Nanobody substitutions against a PadR family regulator

The target is the regulatory protein PadR, a PadR family transcriptional regulator from Actinomycetes.

Target sequence: MPVNSLPAEWLRGTLSLCVLGLLSEGDSYGYAITERLEEAGLGVIKGGTLYPLLARLESQQLVEPVWRSGQGPDRKYLHLTDAGRSELTDLRSRWKRFASTVDSLAHGRTKDDHGG

Starting nanobody, numbered sequentially along the chain: EVQLVESGGGLVQPGGSLRLSCAASDYNFRSYLMGWYRQAPGKGREFVAAIFSDGDAFYADSVKGRFTISRDNSKNTVYLQMNSLRAEDTAVYYCAADLNADMGAYYWGQGTQVTVSS

Modelled complex:
Amino acid sequence: MPVNSLPAEWLRGTLSLCVLGLLSEGDSYGYAITERLEEAGLGVIKGGTLYPLLARLESQQLVEPVWRSGQGPDRKYLHLTDAGRSELTDLRSRWKRFASTVDSLAHGRTKDDHGG
Amino acid sequence: EVQLVESGGGLVQPGGSLRLSCAASDYNFRSYLMGWYRQAPGKGREFVAAIFSDGDAFYADSVKGRFTISRDNSKNTVYLQMNSLRAEDTAVYYCAADLNADMGAYYWGQGTQVTVSS
Repeated sequence: MPVNSLPAEWLRGTLSLCVLGLLSEGDSYGYAITERLEEAGLGVIKGGTLYPLLARLESQQLVEPVWRSGQGPDRKYLHLTDAGRSELTDLRSRWKRFASTVDSLAHGRTKDDHGG
Repeated sequence: EVQLVESGGGLVQPGGSLRLSCAASDYNFRSYLMGWYRQAPGKGREFVAAIFSDGDAFYADSVKGRFTISRDNSKNTVYLQMNSLRAEDTAVYYCAADLNADMGAYYWGQGTQVTVSS
């Protein structure tokens, strides 16, 4: 099944965690981030989805711009801050608990839960 | 090459309003992600607001509800309406053009000073 068939709500709710995770591997920029997400199977992430998310992470000081300047236009790289690394660590732990809870609820209670 | 010229900065009291304008010299204006950044003394350049070619806009949390970005593609101009101004809004404001968002290439204006002081 192609990953781009995932419910949009799931991607919308998890994309920031994925982006912070990618940035923990090193500085990156918008196009490279979209390529990595697509390669990981999350489908094509449009700029209309990605850029507002990146702006929010920047506003929250979880990432910061590193401007690469030269003779042409500047390029905006994003760097995961110390606060961003701390947030990522917390989110990884909370995701593990959340995912376990959702999986349990989605499977429901089995008949074996009755002791008799 | 894209040339951007900002105007509308000035001195204003807290609670006041200003409207910034940015005129672009490039006939491809309507295809760009246009935006505003600001830089206070001793600080890095901070994102303020951006607007896509179709008019969708997004904002830094610190300015939501107070600032409105808009664009007029027929005049190659982007605007920033700044209301309820605060001392912390004091900065040089730069217009930015992001040529094709996937490349992250940014062109800048020279900046316009906004000073919020009583």

All structures and effects on binding described here are computed, not measured.

The first mutant changes A to Y at position 105, in the nanobody's CDR3, and is predicted to improve binding. Alanine rests against target P73, while tyrosine keeps that contact and also reaches target R75. The broader surface of the ring probably explains the gain, although binder A101 loosens against target Y51. This mutant becomes the template, the design on which further substitutions are made.

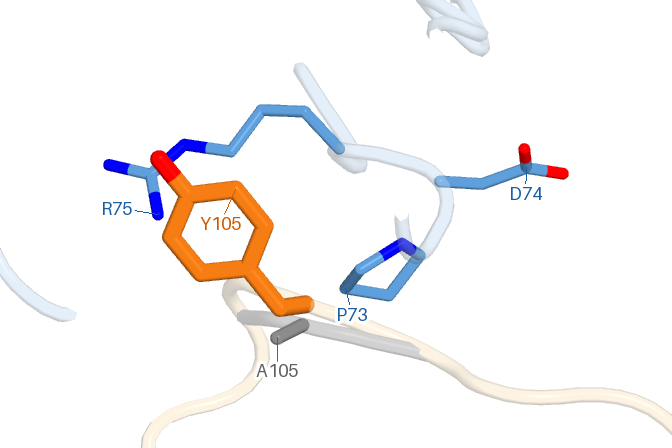
A to Y at position 105, with the old side chain gray, the new one orange, and target P73, D74 and R75 blue. Throughout, dashed lines are the polar contacts of just the one model drawn; only those that persist from model to model count as bonds in the text.

Combining N to T at position 28, in CDR1, with M to E at position 103, in CDR3, gives a poorer predicted binder. Neither residue at 28 has a lasting contact with the target. In the template, binder M103 lies against target Y51 and L54, whereas glutamate offers only a backbone hydrogen bond to target R75. Binder D61 also loses its hydrogen bond to target S59. Neither substitution is kept.

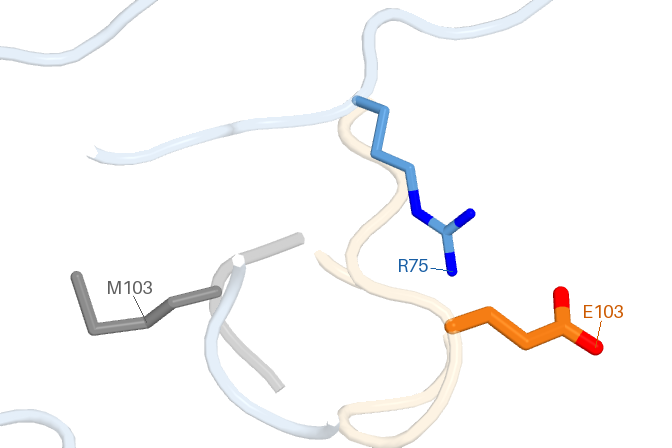
M to E at position 103 beside target R75, with the old binder overlaid on the new pose.

On its own, M to E at position 103 is expected to reduce affinity greatly. The same exchange of packing for a backbone bond occurs, suggesting that a carboxylate is a poor replacement for a nonpolar side chain beside target Y51 and L54. The contacts do not explain why the penalty is larger without the substitution at 28.

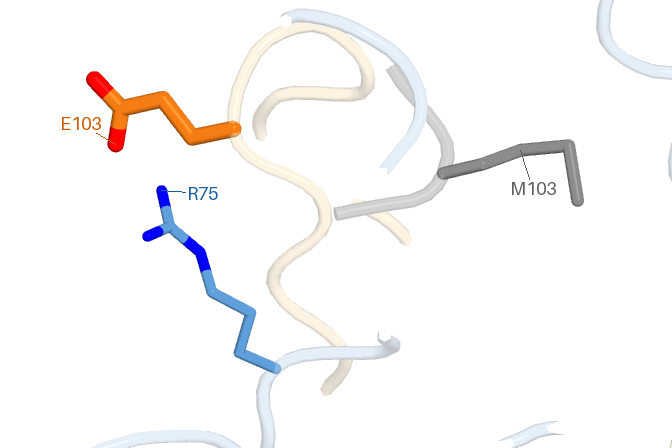
The single substitution M to E at position 103 and target R75, with the old binder superimposed on the new pose.

With L to E at position 99, in CDR3, predicted affinity decreases sharply. Neither side chain engages the target consistently, so direct contacts offer no explanation. The template stands.

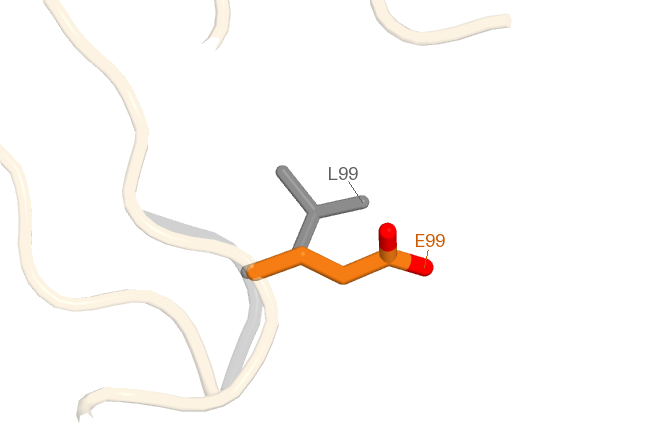
L to E at position 99, with no target residue near enough to draw.

Changing A to D at position 101 is predicted to impair binding. Alanine only grazes target Y51, and aspartate has no stable partner, while binder F52 picks up contact with target P52. An unpaired charge near the interface may be the cost. Alanine stays in the template.

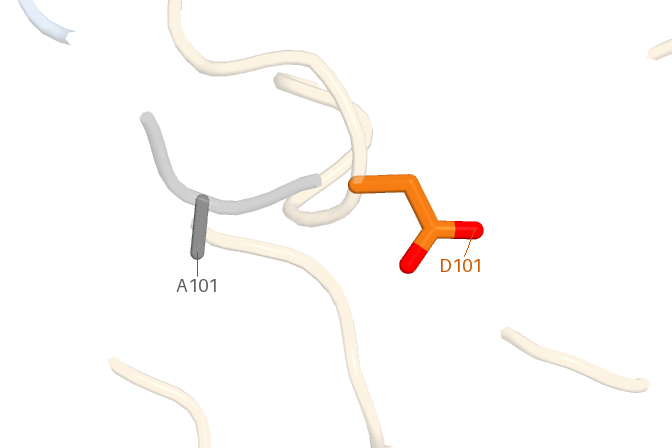
A to D at position 101, with the old binder overlaid on the new pose and no target residue in drawing range.

A mutant with F to D at position 52, in CDR2, ranks far worse. Phenylalanine covers target G47, G48 and Y51, a helical surface where the glycines leave room for a flat ring. Aspartate holds none of these contacts and is probably too short and polar for the patch. Binder D61 also parts from target S59, and closer contact between binder L33 and target Y51 does not compensate.

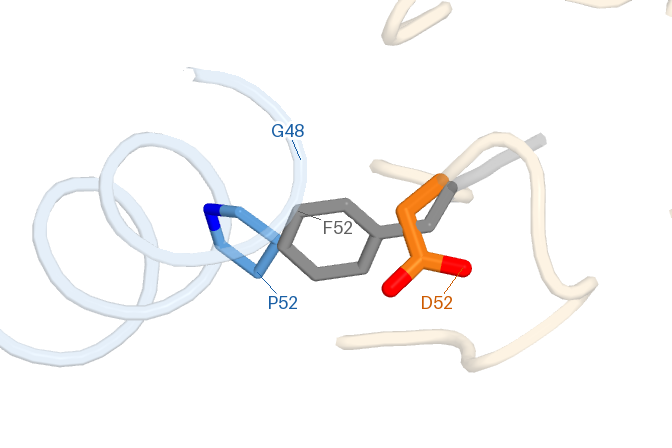
F to D at position 52 near target G48 and P52, with the old binder placed on the new pose.

The next mutant combines D to R at position 102, M to P at 103, Y to G at 105 and Y to F at 106, and is a much poorer predicted binder. In the template these CDR3 residues contact target Y31, Y51, L54, W67 and the stretch from P73 to K76. The mutant cannot be placed reliably on the target. Proline and glycine may disturb the loop's shape, but this result cannot assign blame to one substitution.

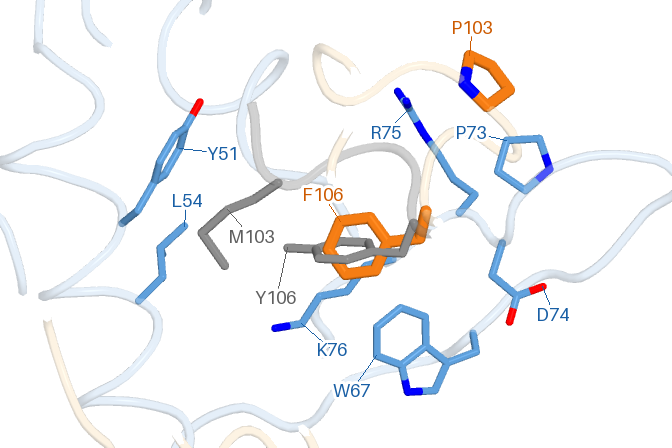
Y to F at position 106 and M to P at 103, overlaid on the template's pose among target Y51, L54, W67 and P73 to K76.

Taken alone, Y to G at position 105 is expected to reduce affinity severely. It removes the ring that lies against target P73 and R75, and again no dependable binding arrangement emerges. Lost packing and a more flexible backbone are both plausible causes, and this substitution could be enough to account for the preceding result.

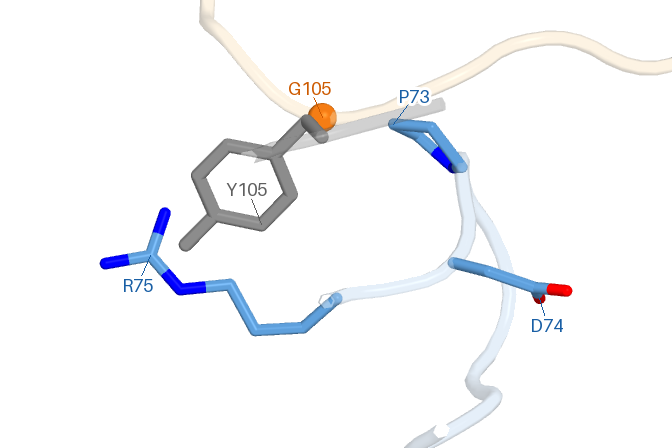
Y to G at position 105, overlaid on the template's pose beside target P73, D74 and R75.

Together, F to N at position 58, Y to W at 105, Y to F at 106 and Y to R at 107 rank far worse than the template. Binder F58 originally sits on target Y51, P52 and A55, while the three tyrosines line target W67 and P73 to K76. The mutant's position is uncertain, so its contacts cannot be read. Replacing the rings at 58 and 107 with polar side chains may contribute.

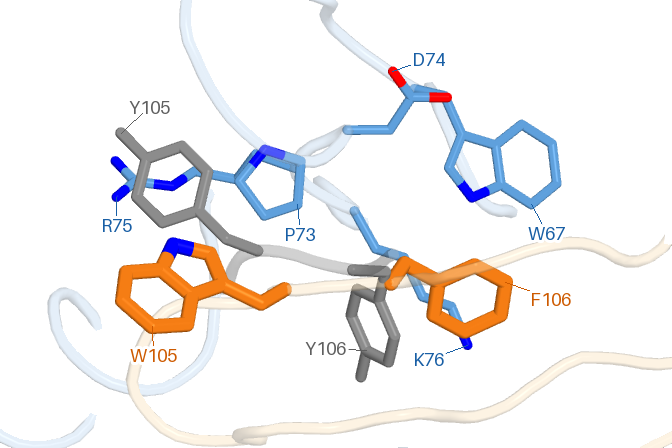
Y to F at position 106 and Y to W at 105, with target W67 and P73 to K76.

Substituting G to E at position 104 leaves predicted affinity about the same. Glutamate preserves the backbone hydrogen bond with target K76, adds packing against target Y29 and Y31, and forms a salt bridge with target R75. The cost of desolvating a charge or giving up glycine's freedom may offset these additions. The template keeps glycine.

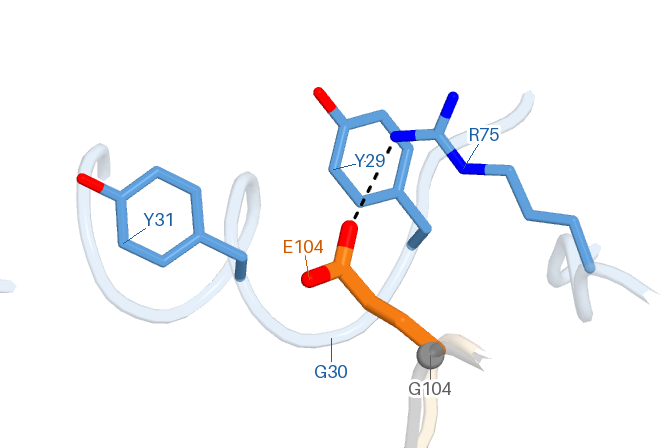
G to E at position 104, with target Y29, G30, Y31 and R75.

When L to G at position 33, F to M at 52, Y to K at 106 and Y to T at 107 are combined, predicted affinity decreases steeply. The substitutions remove a light touch on target Y51 from CDR1, along with the rings facing target G47, G48, W67 and P73. No trustworthy pose results. Losing aromatic surface in several places is a likely cause, though the effects cannot be separated.

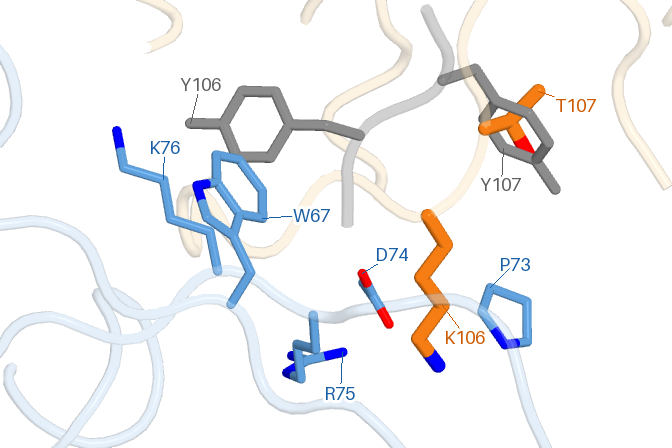
Y to K at position 106 and Y to T at 107, with target W67 and P73 to K76.

Changing F to I at position 58, in CDR2, is predicted to impair binding greatly. Phenylalanine spans target Y51, P52 and A55, but isoleucine reaches only A55. Binder F52 loses target G47 and G48, binder F47 shifts from target A55 to target E58 and S59, and binder Y37 gains a hydrogen bond to target E58. Hydrophobicity alone seems insufficient here, and the ring may help seat the nanobody along the helix.

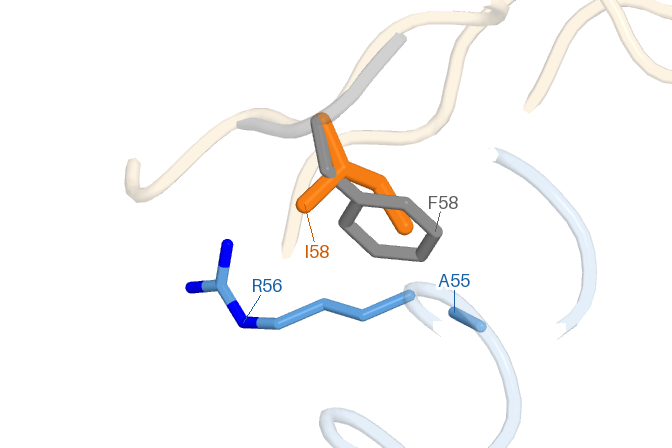
F to I at position 58 near target A55 and R56, with the old binder overlaid on the new pose.

A mutant carrying F to Y at position 52, D to E at 102, Y to H at 106 and Y to I at 107 is a far poorer predicted binder. The original residues meet the target's glycine patch, Y31, W67 and P73, respectively. Some of the substitutions look conservative, but the modelled complex is too uncertain to show which contacts suffer.

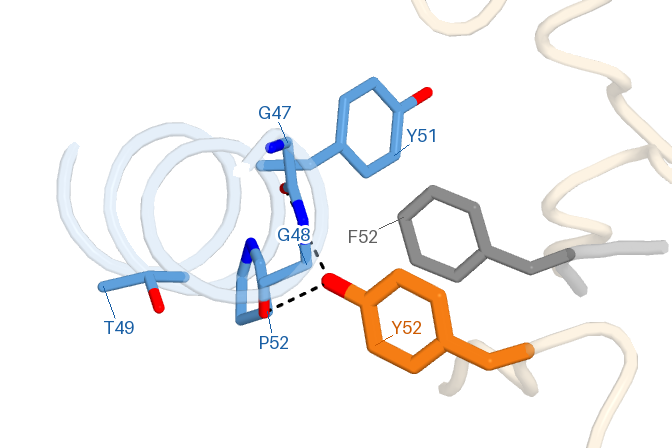
F to Y at position 52, with target G47, G48, T49, Y51 and P52.

The combination of A to D at position 101, D to E at 102, M to L at 103 and Y to F at 106 ranks worse. Binder E102 still lies against target Y31, but trades backbone hydrogen bonds with target Y31 and Y51 for one with target Y29. Leucine makes a backbone bond to target R75 and lacks methionine's packing, while binder L33 and N100 move against target Y51. Binder D101 merely brushes target Y29 and Y31. Since binder F106 preserves tyrosine's contacts with target W67, D74 and K76, the cost more likely lies at 101 to 103.

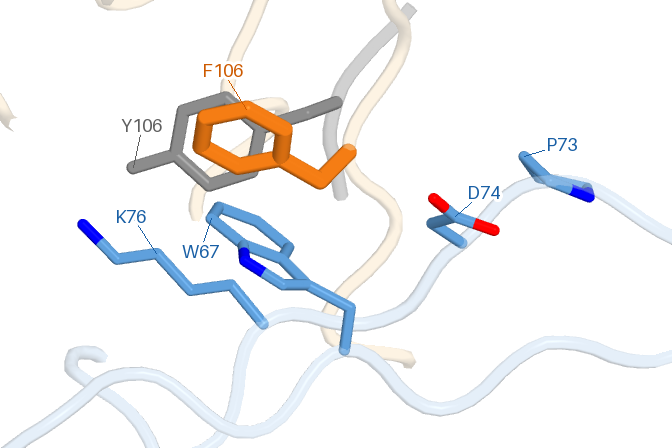
Y to F at position 106, with target W67, P73, D74 and K76.

The combination of N to L at position 100, A to D at 101, D to R at 102 and Y to F at 106 is expected to enhance affinity. Leucine settles against target Y51, where the template's asparagine has no steady contact. Arginine stays on target Y31, makes a backbone bond to target Y29 and adds a salt bridge with target E35. Binder L33 also closes on target Y51, binder M103 leaves it and bonds to target R75, and binder G104 loses its bond with target K76.

The substitutions at 101 and 106 also appear in the preceding mutant, so the difference lies in binder L100, R102 and the retained M103. A nonpolar partner for the tyrosine ring and a positive partner for the glutamate are plausible reasons, but neither is isolated. All four substitutions enter the template.

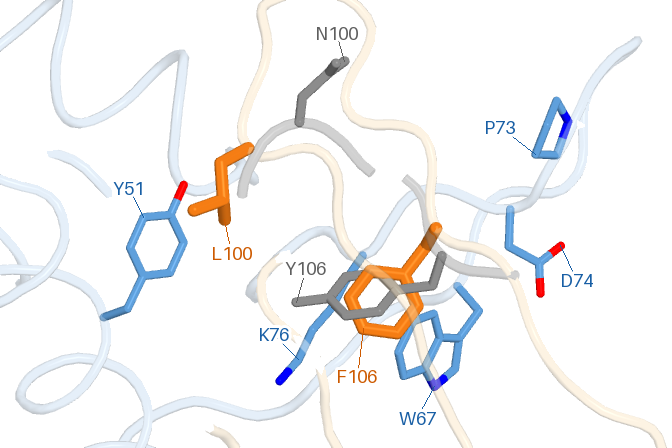
Y to F at position 106 and N to L at 100, with target Y51, W67, P73, D74 and K76.

On this template, D to E at position 98 with L to E at 99 gives a better predicted binder. Either acid at 98 only skims target Y51, and position 99 remains without a steady partner, so the contacts leave the gain unexplained. Glutamate at 99 ranks far worse alone on the earlier template, suggesting that its effect depends on the surrounding loop. Both substitutions are kept.

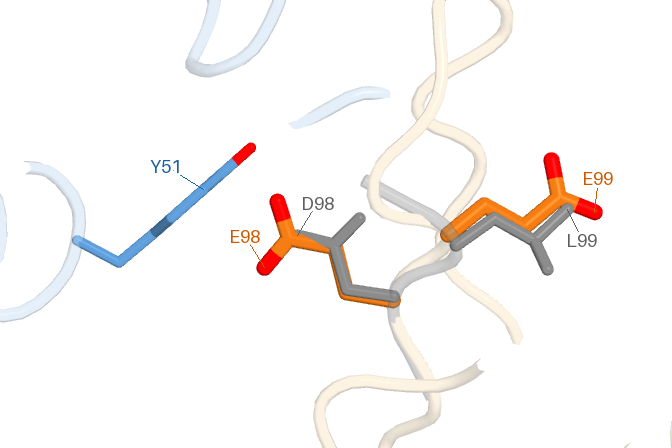
D to E at position 98 and L to E at 99, with target Y51.

This mutant is the best design overall. It carries E98, E99, L100, D101, R102, Y105 and F106, ranks far better than the starting nanobody, and has a confidently predicted interface.

Final sequence: EVQLVESGGGLVQPGGSLRLSCAASDYNFRSYLMGWYRQAPGKGREFVAAIFSDGDAFYADSVKGRFTISRDNSKNTVYLQMNSLRAEDTAVYYCAAEELDRMGYFYWGQGTQVTVSS

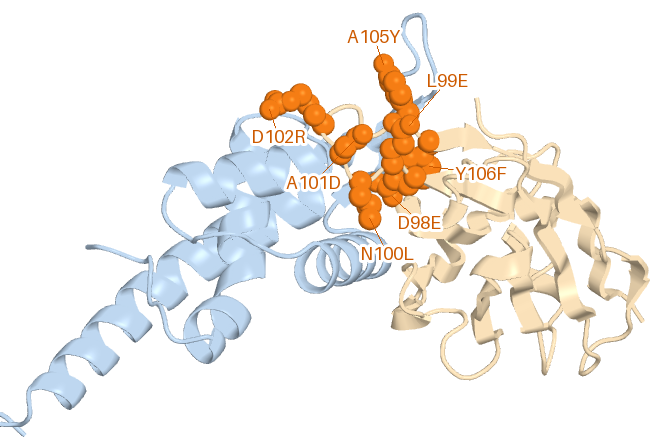
The whole final complex, with the target pale blue, the binder pale orange, and side chains that differ from the start as orange spheres.

The predictions favor a binder that lays aromatic rings along the target helix from G47 to A55. Phenylalanines at binder positions 52 and 58 serve this role, supported by L33 and framework F47 and D61. They also favor an aromatic face against target W67 and P73 to K76, with tyrosine at binder position 105 and phenylalanine or tyrosine at 106, whose backbone pairs with target D74. Binder Y37, Y107 and W108 complete that face, though none is tested alone. Between these patches, the favored combination has leucine at 100 against target Y51, arginine at 102 within reach of target E35, and methionine at 103.

The predictions argue against aspartate at binder position 52, isoleucine at 58, glutamate at 103, glycine at 105, and replacing several interface rings at once. Extra contacts from glutamate at 104 bring no predicted gain. Acids at 99 and 101 are unfavorable singly yet appear in the best design, so they are best judged together with the rest of CDR3.